Student: Which surface of the arsenate reductase ArsC from an unclassified Microbulbifer does this minibinder cover?

The target is MKSVLVLCTGNSCRSIMAEALINTLAEEKYIAKSAGSAPVGFVHPKSIEVLKQHGIDTKELHSKSWDEFQGMHFDVVISVCDQNDSKPCPLFFGKHKKLNWNTPDPDKKEGTGDEIKAAFKKTFNFLKSKIEEELL

The starting binder is QSEALRRLIRRLIRMIIAMLRRGDSPEEIIFAIAFQIYLFLYQHGLVDFDDDFDEEYRRFRRRLQ

In silico complex, binder last:
Amino acid sequence: MKSVLVLCTGNSCRSIMAEALINTLAEEKYIAKSAGSAPVGFVHPKSIEVLKQHGIDTKELHSKSWDEFQGMHFDVVISVCDQNDSKPCPLFFGKHKKLNWNTPDPDKKEGTGDEIKAAFKKTFNFLKSKIEEELL
Amino acid sequence: QSEALRRLIRRLIRMIIAMLRRGDSPEEIIFAIAFQIYLFLYQHGLVDFDDDFDEEYRRFRRRLQ
């Protein structure tokens, strides 16, 4: 069983969905946690919505600082920040495999409620595909 | 479950203190508390999230910055 840390800025959307997806789809191989460099302190309601729509339990997910994991070992560290738009993607020191999944931030989407929901579904599907491609 | 509730309580207290120090009105403090509790209840399957609250979510989000 390998440990995975998924990092983004807010730890409310992208890294939360990736944590939940890894623990659902790759449960036999990986145990995932997520954190943020500037955690917002709650899980975005549309992240919760898309996860629930796919039968994924959300009750233990929470927004948290990467500081909580300093000194802990992870076999894989995944950044899901948008590298074109994000300057301060946190560096997590240690001996681990590094993956970068450049993921647009759905919390920055403007539009109708349906357009915002579609952005969260698109993010979910992108992260699901990356997990299937690179972890399974 | 009780660990998640303890985290919520601690976050609410810290948020209240920060908002008071910042000079936010009682109305804004009550709004932020209520909305954060609502999000917690939604996450735990006790209420549904009403899309009519998207504007309230954005207002709440701005208070945390």

Tutor: It covers the target's loop from V40 to H44, the helix carrying P45, K46, I48 and E49, a loop from T58 to H62, and nearby D107. All structures and binding effects here are computed, and no binder has been made or tested. Each trial alters the reference, the best design so far.

Student: What does the binder substitution D51E do?

Tutor: D51, in a loop, forms a salt bridge with target K117 near the like-charged target E49. Glutamate ranks worse and leaves the binding geometry uncertain. Its extra length may suit these mixed charges poorly.

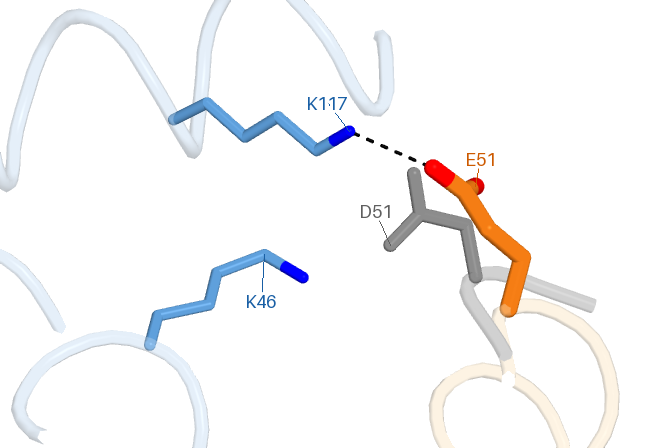
Close-up of D51E with target K46 and K117, showing the old side chain in gray, the new in orange and target residues in blue. These views use one predicted model apiece and draw its polar contacts as dashes; the text follows the consensus of the predictions, so the two can differ.

Student: And Y42L with F60A?

Tutor: Y42, on helix 2, lies against target P45 and I48, with hydrogen bonds to target E49 and K52. F60, on helix 3, meets target F42. The pair is strongly disfavored by the calculation, and no reliable complex emerges. Lost aromatic packing is a plausible cause, at either position or both.

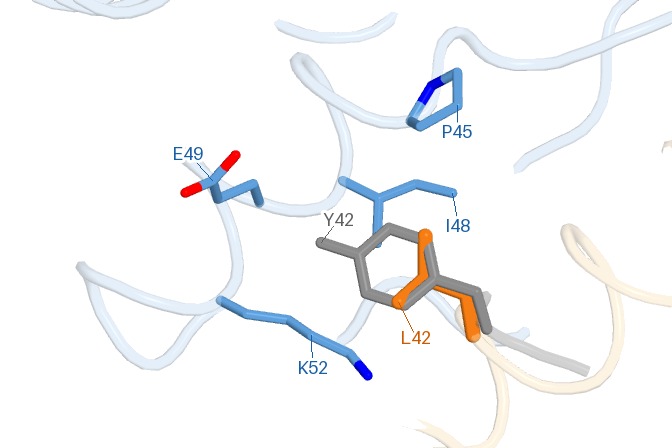
Close-up of Y42L with target P45, I48, E49 and K52.

Student: How about R11T and H44Y?

Tutor: R11, on helix 1, hydrogen-bonds to the target backbone at V40 and G41. H44, on helix 2, rests on target K59 and bonds to its backbone. The change is predicted to strengthen binding, and both substitutions enter the reference. Y44 keeps the histidine's contacts, T11 simply touches target G41, and binder Q36 gains a bond to that glycine's backbone. This trial alone cannot divide the credit.

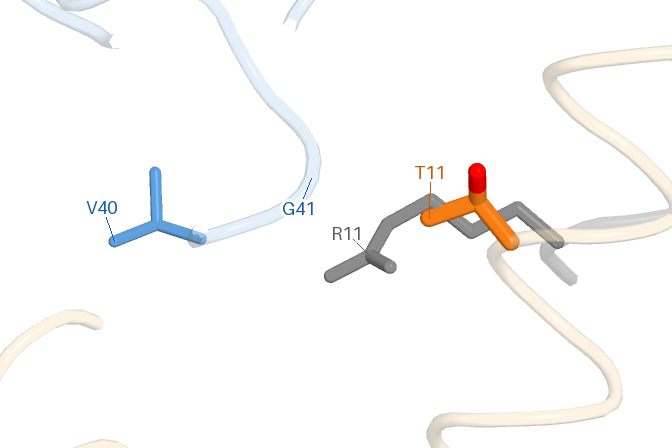
Close-up of R11T with target V40 and G41.

Student: What happens with Q43A and Y44Q?

Tutor: Q43, on helix 2, touches target I48 and hydrogen-bonds to the backbone of target T58 and L61, while Y44 holds target K59. The result is a poorer predicted binder. Q44 preserves the K59 contacts and A43 still meets I48, but alanine bonds only through its backbone, to T58. Losing Q43's amide may be the cost, though the tyrosine's ring goes too.

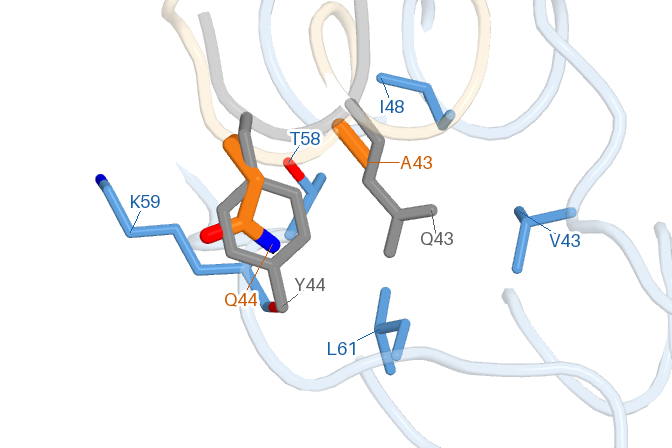
Close-up of Q43A and Y44Q with target V43, I48, T58, K59 and L61.

Student: Suppose T11R restores the arginine?

Tutor: T11 sits against target G41. The reversal is predicted to be deleterious. Arginine bonds to the G41 backbone, but binder Q36 loses its own bond there, so the smaller threonine may leave room for Q36. With Y44 present, threonine is preferred, and it stays.

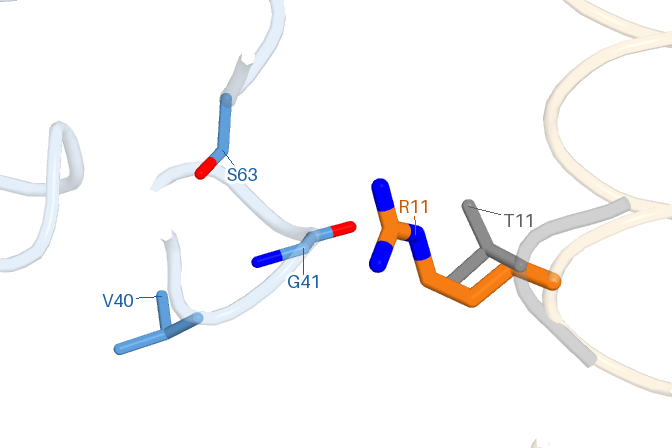
Close-up of T11R with target V40, G41 and S63.

Student: What about Y42L with Q43L?

Tutor: Y42 covers target P45 and I48, and Q43 bonds to the target's T58 and L61. This design ranks far worse, with no dependable placement. Leucines offer neither a broad ring nor a polar tip, and either loss could matter.

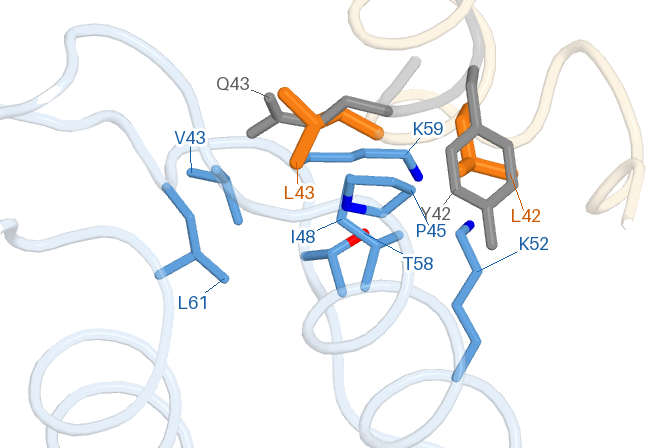
Close-up of Q43L and Y42L with target V43, P45, I48, K52, T58, K59 and L61.

Student: Does adding a hydroxyl, F60Y, matter?

Tutor: F60 contacts target F42. Tyrosine is predicted to weaken binding greatly. The rings still meet, but binder T11 and Q36 lose target G41, and binder Y57 loses a hydrogen bond to target D107. Accommodating the hydroxyl may shift the binder.

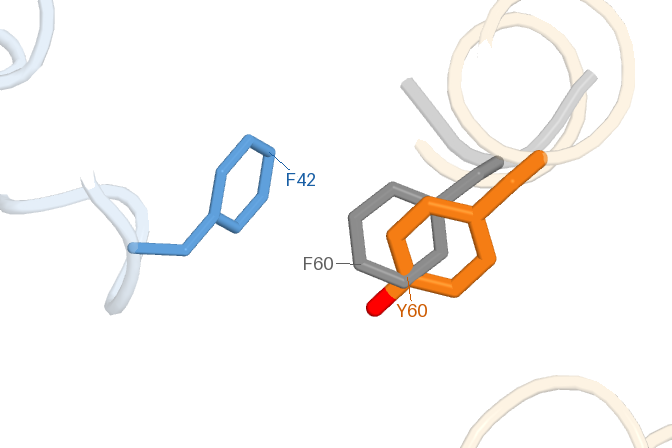
Close-up of F60Y with target F42.

Student: And Q43N?

Tutor: Q43 reaches the backbone of target T58 and L61. The calculation strongly disfavors asparagine and cannot place the binder with confidence. The same amide, one carbon shorter, probably falls short of that loop.

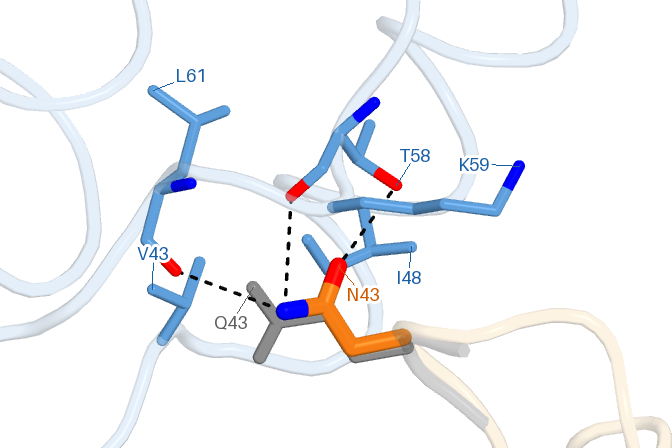
Close-up of Q43N with target V43, I48, T58, K59 and L61.

Student: How does F60L fare?

Tutor: It replaces the ring lying against target F42, and gives a much poorer predicted binder whose position is uncertain. Leucine is hydrophobic too, but its branched shape may fit badly where a flat ring sat.

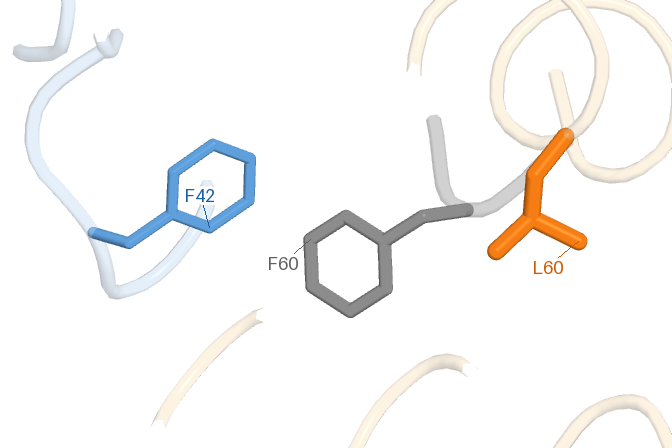
Close-up of F60L with target F42.

Student: What of Q43M?

Tutor: Q43 combines packing against target I48 with hydrogen bonds to the neighboring loop. Methionine is predicted to be highly deleterious, yielding no trustworthy complex. It has similar reach but no amide, so this site seems to need both length and polarity.

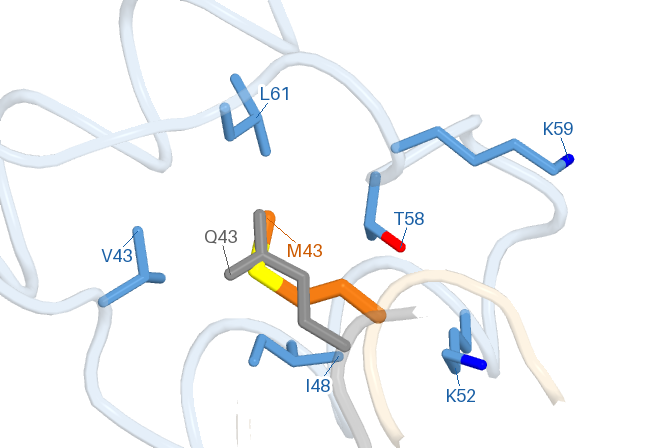
Close-up of Q43M with target V43, I48, K52, T58, K59 and L61.

Student: And R7A together with F60Y?

Tutor: R7, on helix 1, leans on target H62, and F60 on target F42. The combination ranks far worse, and its binding geometry is unresolved. F60Y alone already carries a large penalty, so we learn little about R7.

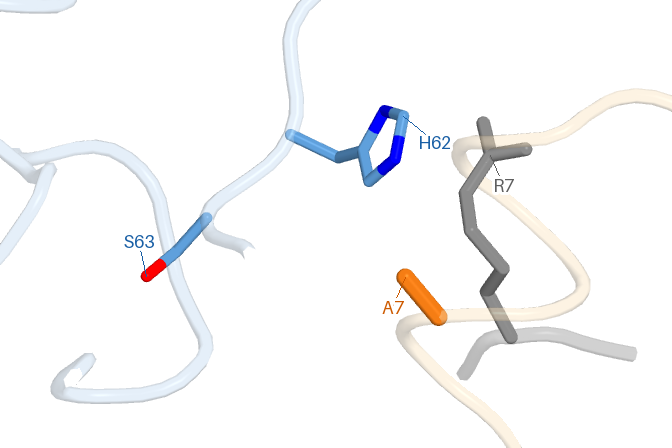
Close-up of R7A with target H62 and S63.

Student: What does R63I do?

Tutor: R63, on helix 3, makes no lasting contact with the target. Isoleucine is favored by the calculation and joins the reference. It makes no lasting contact either, but binder F49 now also touches target K46 and E49, and binder F53 meets target P45. Other contacts fade, including binder T11's with target G41. The effect is presumably indirect, and the contacts do not settle its cause.

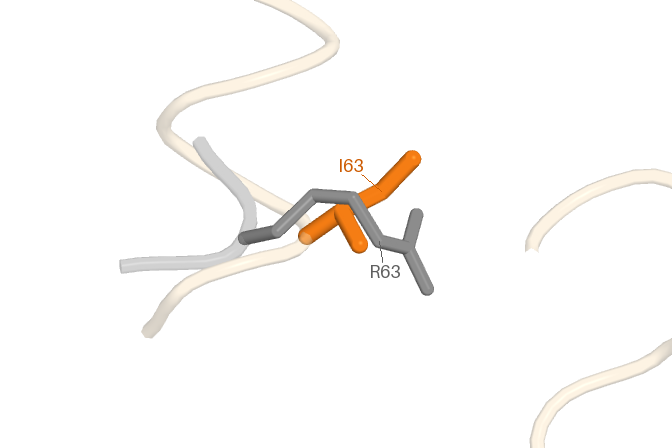
Close-up of R63I, with no target residue near enough to be drawn.

Student: How about F49L?

Tutor: F49, in the loop before helix 3, spreads over target P45, K46 and E49. Leucine is predicted to be beneficial and is carried forward. It touches only P45, while binder T11 regains target G41. A compact hydrophobic group may suit the proline without crowding the charged residues beside it.

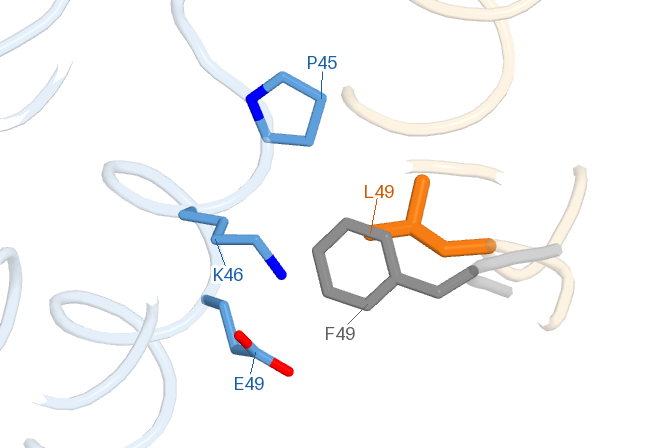
Close-up of F49L with target P45, K46 and E49.

Student: And then L49Y?

Tutor: L49 rests on target P45. With tyrosine, the design ranks worse. The ring lies against target K46 and gains a hydrogen bond to it, but leaves P45. That bond apparently does not repay the lost nonpolar packing.

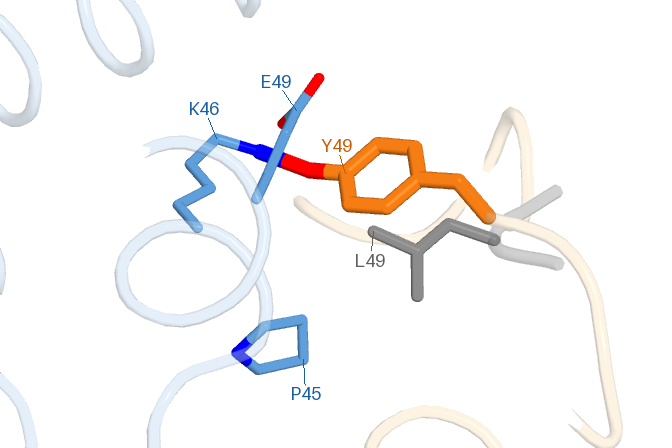
Close-up of L49Y with target P45, K46 and E49.

Student: What does F60A do by itself?

Tutor: It removes the ring facing target F42 and is predicted to weaken binding. Alanine no longer holds contact with the target, and binder Q36 loses its bond to target G41. The penalty is milder than for leucine or tyrosine, though against a different reference. Perhaps a gap is tolerated better than an ill-fitting shape.

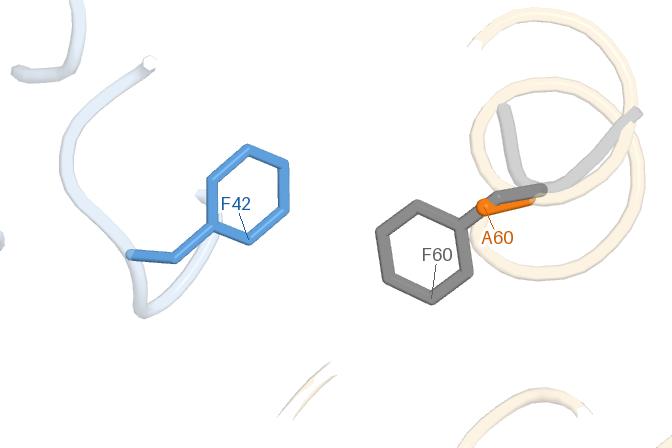
Close-up of F60A with target F42.

Student: What about L49M with Y57Q?

Tutor: L49 touches target P45. Y57, on helix 3, lies against target F42, H44 and D107 and hydrogen-bonds to D107. The pair makes a far poorer predicted binder. M49 keeps P45 and adds target K46, while Q57 retains only the bond to D107. The missing ring is a likely cause, but neither substitution is tried alone.

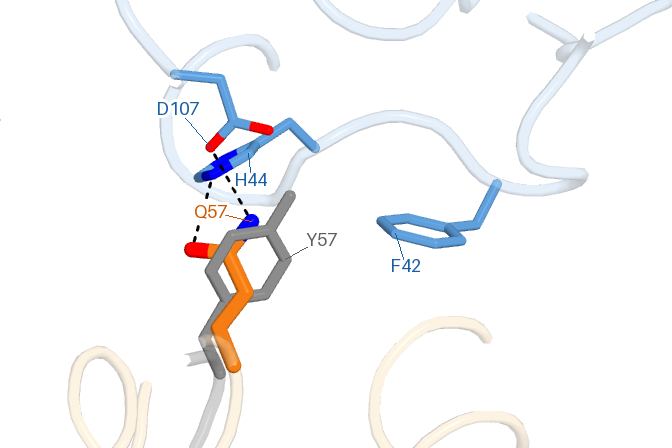
Close-up of Y57Q with target F42, H44 and D107.

Student: Which design is best overall?

Tutor: The one carrying R11T, H44Y, F49L and R63I. It ranks far better than the start, and its interface is modelled with confidence.

Its sequence is QSEALRRLIRTLIRMIIAMLRRGDSPEEIIFAIAFQIYLFLYQYGLVDLDDDFDEEYRRFRRILQ

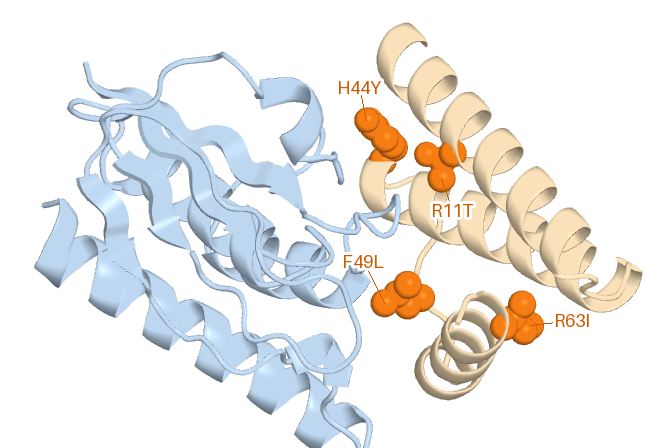
The final complex, with the target pale blue, the binder pale orange and side chains that differ from the start as orange spheres.

Student: So what does this target want from a binder?

Tutor: The predictions favor nonpolar cover for target F42, P45 and I48, supplied by binder L39, Y42, L49, F53, Y57 and F60. Around it, binder Q36, Q43 and Y44 bond to the target backbone, and binder D54 and R61 form salt bridges with target K46 and D107.

The clearest preferences are for phenylalanine at binder position 60 and glutamine, with its reach and amide, at 43. The calculation also prefers threonine to arginine at 11, leucine to an aromatic ring at 49, aspartate to glutamate at 51, and isoleucine to arginine at 63. The tyrosines at 42, 44 and 57 look worth keeping, though that evidence comes only from paired substitutions. The predictions argue against shortening Q43 or making it nonpolar, against shrinking F60 or adding a hydroxyl to it, and against trading the packing on target P45 for an extra hydrogen bond.